Mutating a nanobody against a bacterial nucleotidyl transferase domain

We start with a nanobody modeled against a bacterial polymerase nucleotidyl transferase domain-containing protein. The structures are computed rather than measured, so every effect on binding is a prediction.

Target sequence: MAKRKVKAAIEFLERCLKEGGVTPSRIILFGSQAKGKATKESDIDVVIISEDFRNKDILQRAAMTKDAEVRTLKKFMIPLDIVTLTPEENNTSLITAYTQDADVVSAK

Starting nanobody: QVQLQESGGGLVQAGGSLRLSCAASGNTSSISLSGWYRQAPGKEREFVAGITRVFTNYADSVKGRFTISRDNAKNTVYLQMNSLKPEDTAVYYCAATLRGTHELYWGQGTQVTVSS

Here is the predicted structure of the unmutated complex.
Amino acid sequence: MAKRKVKAAIEFLERCLKEGGVTPSRIILFGSQAKGKATKESDIDVVIISEDFRNKDILQRAAMTKDAEVRTLKKFMIPLDIVTLTPEENNTSLITAYTQDADVVSAK
Amino acid sequence: QVQLQESGGGLVQAGGSLRLSCAASGNTSSISLSGWYRQAPGKEREFVAGITRVFTNYADSVKGRFTISRDNAKNTVYLQMNSLKPEDTAVYYCAATLRGTHELYWGQGTQVTVSS
């Protein structure tokens, strides 16, 4: 049940991001939600990977994702912990040591 | 509410090193990302380095010279600045955002002056 709510929240987040002009190439779940150790009050920890973050600093990226984050919080009542990466940054990050793929973009 | 307090600034000769600290207090468990920005006189504030639980990144102008790190037990983020240049002279600001609400907080800044 918690897994289905998390998946629904990620799908809603993706929709909100697209409406706001951010096109994710992947959305990756990490942290306690990824490892199956989540409680009801656990955050949803996600990495958003997008080319739209190129040449954007951390505050610019935060502004680009703010509406989607706030709307998702209001709908699902679970806080998000969002990391924003370009595809290039994702290739060089340590993220793979801490993540499990909950890839809403690829969940066909 | 989160409060951020920078320290470690000062005057240093070119080629020298400084370590800045950003101590966070208040609702620190909600912090999702932290970063350093700087503002030279007459210029816009610019990004220096950022850190999350899983990722760090740097402005091109500081890559290889500056290292951001975090001590979660002390709720403190550090900026180790090596090989300092006069163009690094600026007021350095710590920034943090909260998860969920996306609230943004800034410290008051610490002056770094690099003499040639």
């Amino acid at each position: 049940m918690a897994k289905r709510k998390v998946k629904a929240a990620i799908e809603f987040l993706e929709r909100c991001l697209k409406e706001g002009g951010v096109t994710p190439s992947r959305i990756i779940l990490f942290g306690s939600q990824a490892k199956g150790k989540a409680t009801k009050e656990s955050d949803i920890d996600v990495v958003i990977i997008s080319e739209d973050f190129r040449n954007k600093d951390i505050l610019q990226r935060a502004a680009m994702t703010k509406d989607a984050e706030v709307r998702t919080l209001k709908k699902f009542m679970i806080p998000l912990d969002i990391v924003t990466l370009t595809p290039e940054e994702n290739n060089t990050s340590l993220i793979t040591a801490y993540t499990q793929d909950a890839d809403v973009v690829s969940a066909k | 509410q989160v409060q951020l307090q920078e320290s470690g600034g000062g005057l240093v000769q070119a080629g020298g090193s400084l370590r800045l600290s950003c101590a966070a207090s208040g609702n620190t468990s909600s912090i999702s990302l932290s970063g350093w920005y700087r503002q030279a006189p007459g210029k816009e504030r610019e990004f220096v380095a950022g850190i999350t639980r899983v990722f760090t990144n740097y402005a091109d102008s500081v890559k290889g010279r500056f290292t951001i790190s975090r001590d979660n037990a002390k709720n403190t983020v550090y900026l180790q600045m090596n090989s300092l240049k006069p163009e690094d002279t600026a007021v350095y600001y710590c920034a943090a955002t909260l998860r969920g609400t996306h609230e943004l907080y800034w410290g008051q800044g610490t002056q770094v002056t690099v003499s040639s």

Numbering runs sequentially along each chain, with no antibody scheme. The nanobody's framework residues Y37, F47 and W106, with L33 of CDR1 and L104 of CDR3, cover target D57, I58 and L59, where a loop enters a helix. In CDR2, V54 and F55 lie on a largely hydrophobic surface around target V83 and L85. The nanobody's R53 and R99 pair with target aspartates, while its G100 and H102 meet the helix bearing A62, K66 and E69. Each design mutates the template, meaning the best nanobody so far.

The first design is G50V/R53V/R99M. In CDR2, G50 grazes target I58 and R53 forms salt bridges with target D45 and D81; R99, in CDR3, bridges to target D43 and D81. The design is far inferior by the score. It has no reliable pose, so its contacts cannot be read. Removing two positive charges opposite an acidic cluster could be costly, but so could adding a side chain at 50.

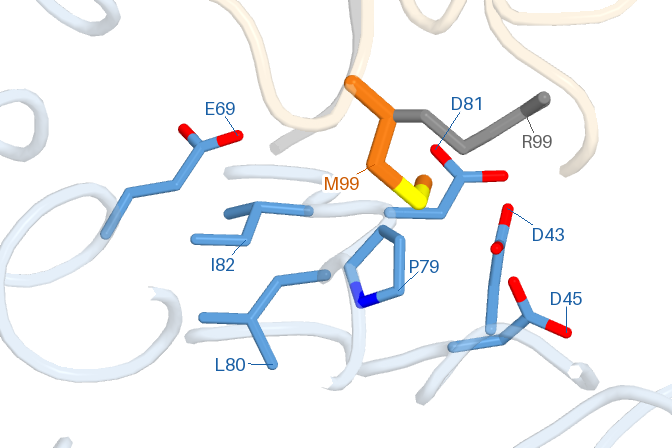
R99M, laid onto the earlier pose near target D43 and D81, with the old side chain gray, the new one orange and target residues blue. Each close-up shows one of several predicted models, with close polar atoms joined by dashes; some don't hold up in repeat predictions, and the text doesn't count them.

T52Q lengthens a CDR2 threonine that only brushes target V83. Predicted affinity increases, and this becomes the template. The glutamine hydrogen-bonds to target D81 and the backbone of I82, and rests on V83. Its longer reach probably lets the amide meet the polar edge of this strand. Elsewhere, the nanobody's S32 gains a bond to target D81, though its V54 loses several hydrophobic contacts.

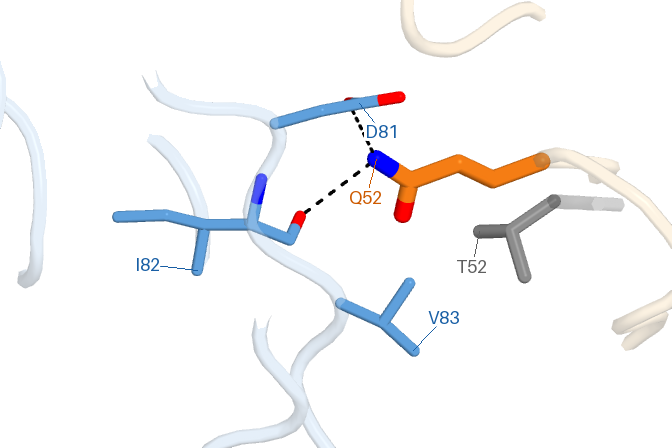
T52Q beside target D81, I82 and V83.

G50R/Q52L/R53H changes the glycine near target I58, the glutamine just introduced, and the arginine that bridges to target D45 and D81 and now also lies on F30. It underperforms badly in silico, and no dependable pose emerges. Leucine cannot make glutamine's side-chain hydrogen bonds, and histidine is short and mostly uncharged, but neither effect can be separated from that of arginine at 50.

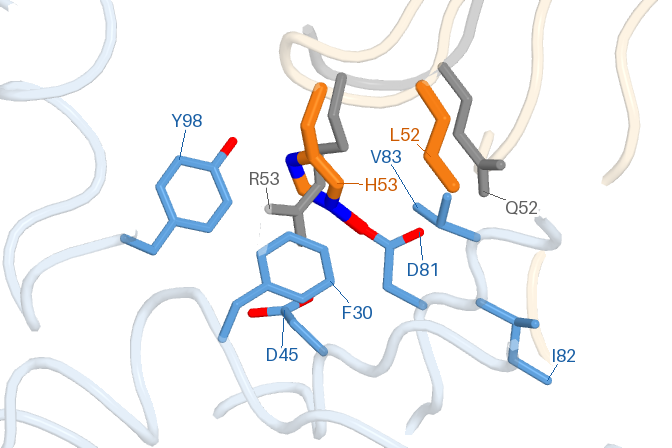
R53H and Q52L with target F30, D45, D81, I82 and V83.

In L33A/R53S/N57G, the original residues lean on target I58, pair with target D45 and D81, and hydrogen-bond to target E89, respectively. The combination is predicted to be strongly deleterious. A33 merely skims target L59, S53 skims V83, and G57 finds no lasting partner. Shrinking three contacting side chains at once probably gives up too much interface.

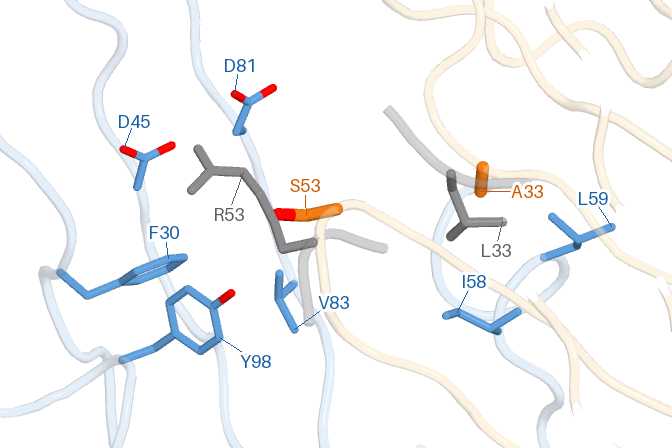
R53S and L33A with target D45, I58, L59 and D81.

Next comes R53G/T56I/G100N. R53 holds its two salt bridges, T56 has no stable contact, and G100 bonds to target E69 through its backbone. Predicted affinity decreases. Neither G53 nor I56 engages the target steadily, while N100 keeps the backbone bond, meets target L73 and P79, and bonds to the backbone of L80. Added contacts evidently do not guarantee a better design, and the responsible mutation is unclear.

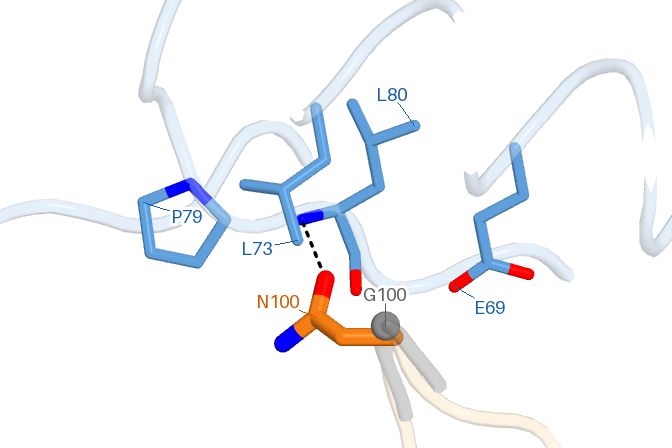
G100N among target E69, L73, P79 and L80.

G50W/R53W/H102I replaces the glycine beside target I58, the bridging arginine, and a CDR3 histidine that lies along target A62, K66 and E69 with two hydrogen bonds. This design is inferior by the score. W50 presses on target I58, and W53 covers F30, D45, D81 and V83 with a bond to D81, but I102 retains only K66. The added bulk may not repay the lost polar interactions.

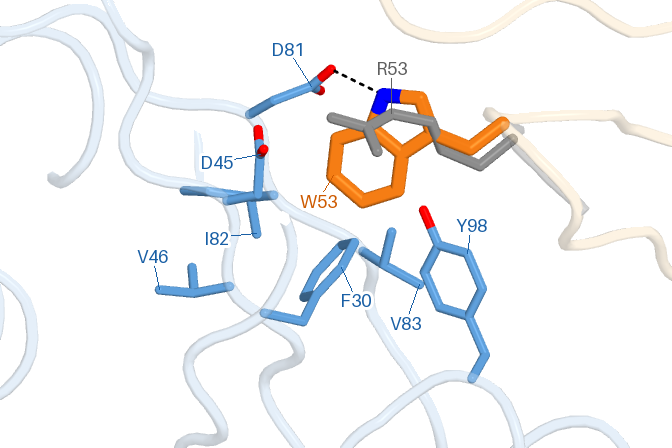
R53W with target F30, D45, D81 and V83.

G50N changes only the glycine that grazes target I58. Predicted affinity falls sharply, and the model settles on no trustworthy pose. Here one mutation accounts for the result. Glycine may permit a local shape or close fit that side chains disturb, although size alone is no explanation, since the tryptophan design retains a pose.

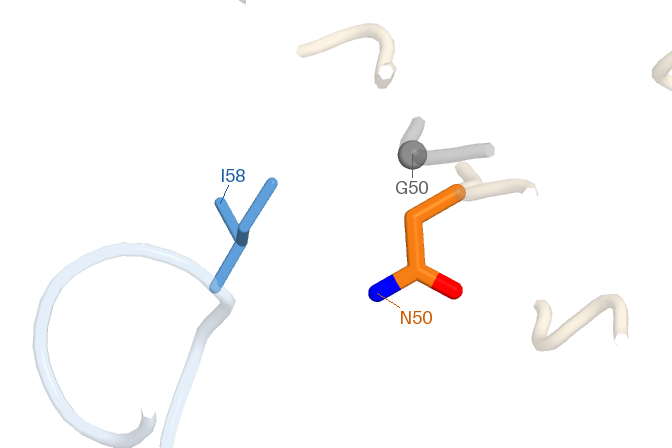
G50N next to target I58.

S32D alters a CDR1 serine that hydrogen-bonds to target D81. The mutation is predicted to be deleterious. The aspartate makes no lasting contact, and the nanobody's Q52, G100 and H102 each lose a hydrogen bond. Repulsion is the likely cause, since a carboxylate replaces a hydrogen-bond donor facing an acidic residue.

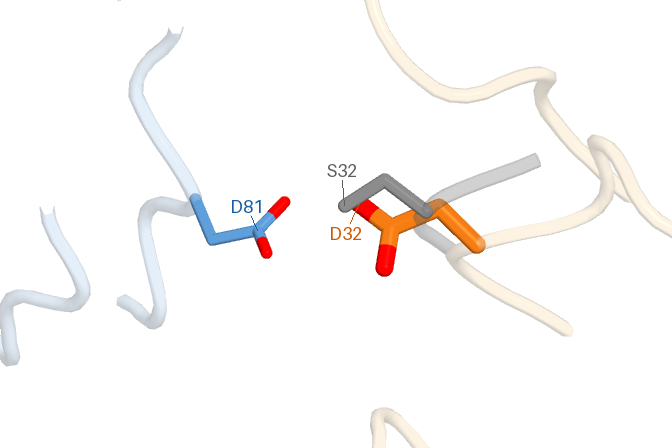
S32D and target D81.

S32T/R53F/T97G changes that same serine, the arginine between target D45 and D81, and a CDR3 threonine in light contact with target L59. The net effect is predicted to be neutral, so the template stays. T32 only brushes target D81 and G97 loses touch, but F53 lies against target F30 and Y98. The backbones of nanobody L98 and T101 gain bonds to target K66. These gains may offset the missing salt bridges, which are apparently not indispensable.

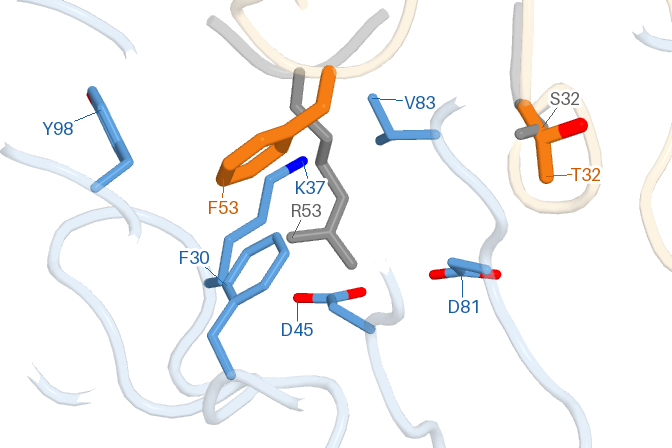
R53F and S32T with target F30, D45, D81 and Y98.

S32A/R53G/F55G removes the hydroxyl bonded to target D81, the bridging arginine, and a CDR2 ring that in this template rests on target V83, I95 and Y98. The design underperforms by a wide margin in silico. A32 has no steady partner, and both glycines scarcely reach the target. Although the nanobody's Q52 gains bonds to target T84, leaving the hydrophobic surface uncovered plausibly costs more.

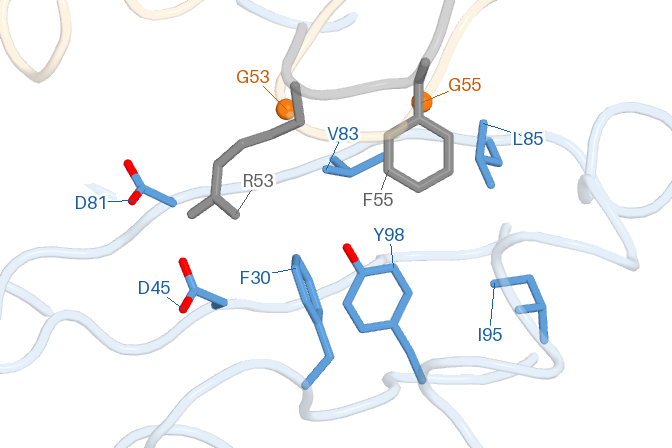
F55G and R53G with target D45, D81, V83, I95 and Y98.

V54F/T56I/N57Q falls entirely within CDR2. V54 touches only target Y98, T56 has no regular partner, and N57 bonds to target E89. The design is superior by the score, and all three mutations enter the template. F54 spreads across target F30, V47's neighbor in space V83, I95 and Y98, while Q57 lies on target D57 and bonds to the backbones of K56 and I58. I56 still makes no steady contact. Fuller hydrophobic packing and the new backbone bonds probably outweigh the lost bonds from nanobody S32 and Q52 to target D81, though no mutation is isolated.

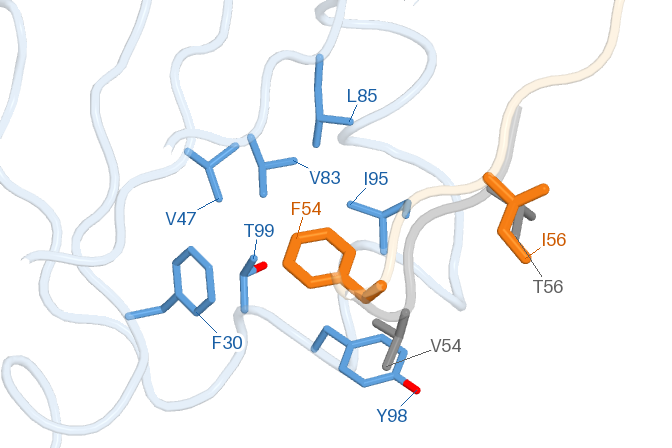
V54F and T56I with target F30, V47, V83, I95 and Y98.

G50W/R99Y/L104S replaces the glycine near target I58, the arginine bridging target D43 and D81, and a CDR3 leucine on target L59. Predicted affinity decreases greatly. The pose shifts, with W50 on target I58, Y99 on D81 and S104 still on L59, while framework F47 loses its contacts. Tyrosine cannot supply the salt bridges, and tryptophan may push the framework out of place.

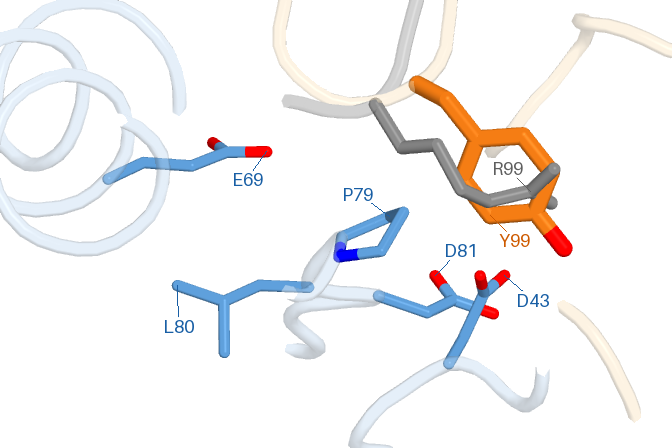
R99Y near target D43 and D81.

Consider L33V/R53G/L104D. L33 sits on target I58 and L59, R53 adds contacts with target F30 and V83 to its salt bridges, and L104 touches target L59. The design outperforms the template in silico and replaces it. V33 keeps both partners, G53 hardly meets the target, and D104 has no stable contact, so the mutated residues do not explain the gain directly. The nanobody's Q52, however, now packs against target I58 and I82 and bonds to the backbone of T84. Removing the arginine may let CDR2 settle closer, but two earlier designs with R53G underperform, so any benefit seems to depend on context.

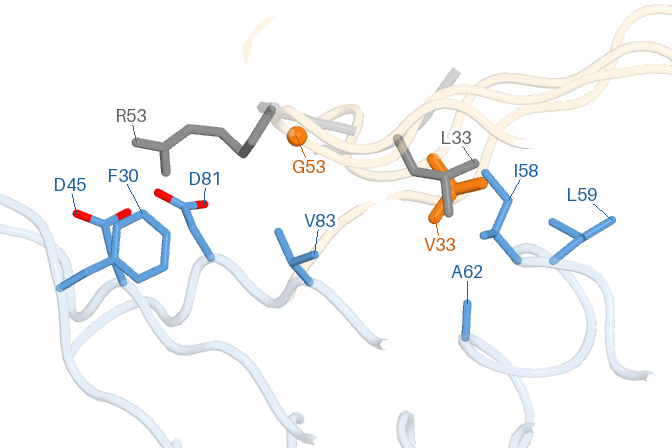
L33V and R53G with target D45, I58, L59, D81 and V83.

In S34N/A95K/L98G, the CDR1 serine grazes target I58, the CDR3 alanine grazes target L59, and the leucine bonds to target K66 through its backbone. Predicted affinity is essentially unchanged, and the template is kept. N34 brushes target L59, K95 packs against it, and G98 preserves the bond to K66. A backbone bond needs no particular side chain, which may explain the tolerance at 98.

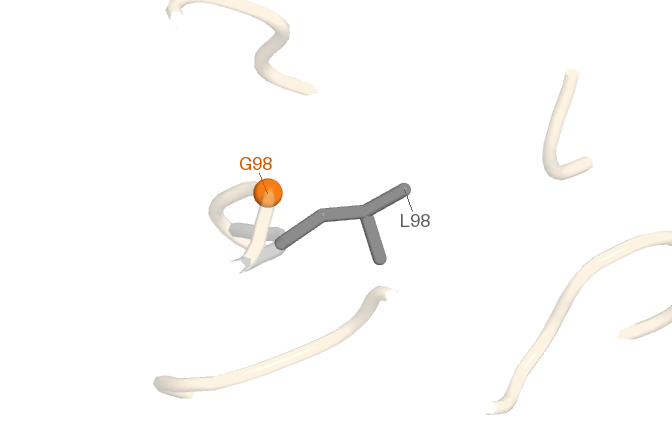
L98G, with no target residue near enough to be drawn.

Q52W/T97M/R99W replaces the glutamine bonded to target I82 and T84, a threonine now resting on target L59, and the arginine paired with target D43 and D81. It is markedly inferior by the score. W52 touches a broad area, including target R61 and A62, and keeps the bond to I82 but not those to T84. M97 adds target A62 and A63, and W99 lies on L73, away from the aspartates. Extra nonpolar contact apparently fails to replace matched charges and hydrogen bonds.

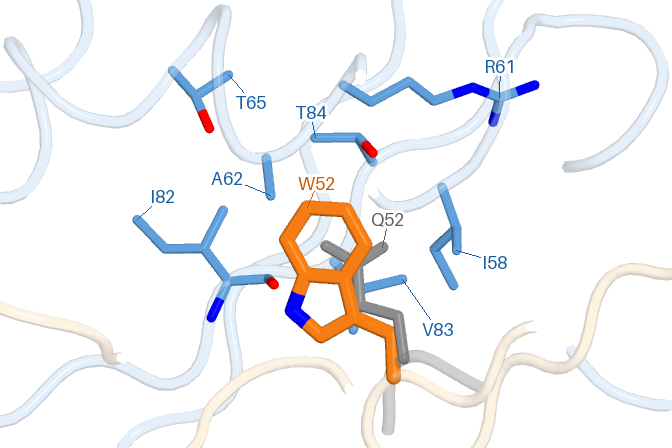
Q52W with target I58, R61, A62, I82, V83 and T84.

S34T/F54V/T101S pairs two conservative changes with a reversion. S34 skims target I58, CDR3's T101 skims target K66 and V70, and F54 now covers target F30, V47, V83, I95 and Y98. The set is predicted to be deleterious. T34 and S101 remain marginal, whereas V54 reaches only target Y98, and the nanobody's Q52 loses several contacts. The missing ring is the likeliest cause.

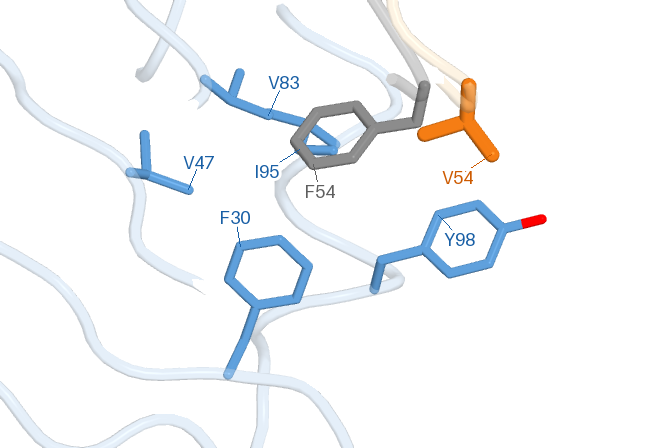
F54V with target F30, V47, V83, I95 and Y98.

F54M/R99Y/T101W changes the same ring, the arginine on target D43 and D81, and the threonine just reaching target K66 and V70. Predicted affinity drops steeply. M54 meets only target L94 and Y98, Y99 hydrogen-bonds to D81 without any salt bridge, and W101 stays peripheral despite its size. Weakening the hydrophobic and charged anchors together probably explains the size of the drop.

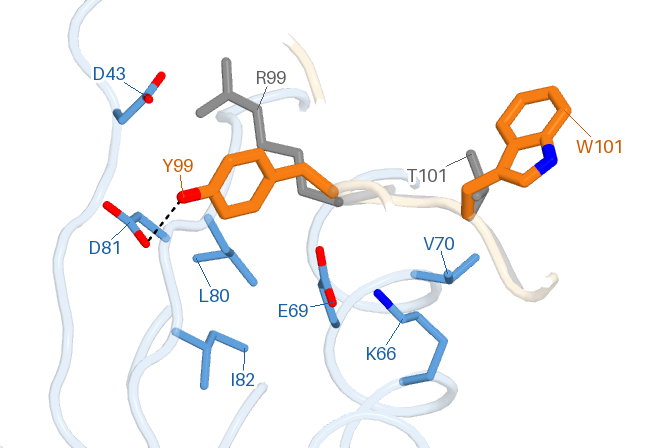
R99Y and T101W with target D43, K66, V70 and D81.

F54V/T97S/E103D shortens the ring on the hydrophobic surface, the threonine on target L59, and a CDR3 glutamate with no steady contact. The design underperforms in silico. V54 again touches only target Y98, S97 makes glancing contacts, and D103 remains unengaged. Seeing the same loss with different companion mutations strengthens the inference that phenylalanine matters at 54.

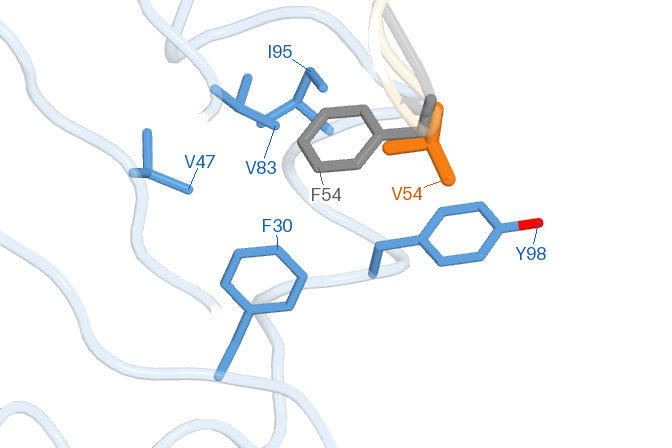
F54V beside target F30, V47, V83, I95 and Y98.

The best design overall carries L33V/T52Q/R53G/V54F/T56I/N57Q/L104D. It is far superior to the start by the score, and its interface is modeled with confidence.

Final nanobody: QVQLQESGGGLVQAGGSLRLSCAASGNTSSISVSGWYRQAPGKEREFVAGIQGFFIQYADSVKGRFTISRDNAKNTVYLQMNSLKPEDTAVYYCAATLRGTHEDYWGQGTQVTVSS

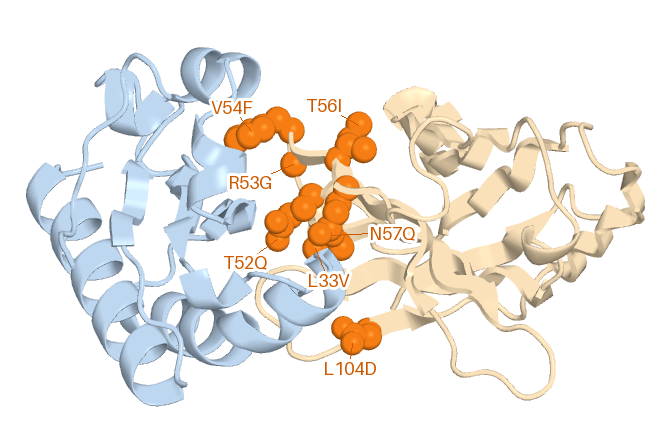
The final complex, with the target pale blue, the nanobody pale orange and side chains that differ from the start as orange spheres.

For this target, the predictions favor an aromatic ring at nanobody position 54, over target F30, V47, V83, I95 and Y98, with F55 kept beside it. They favor glutamine at 52 to hydrogen-bond along the target strand at I82 and T84, the one gain traced to a single mutation. Arginine at 99 suits target D43 and D81: every design replacing it scores far worse, though always with other changes. Around target D57, I58 and L59, the favored design keeps nanobody V33, Y37, F47 and W106 for packing and Q57 for backbone bonds, while its CDR3 backbone bonds to target K66 and E69.

The predictions argue against replacing the nanobody's G50, putting a negative charge at 32 opposite target D81, or trading polar anchors for bulk. The salt bridges at 53 look expendable when the rest of CDR2 is well seated.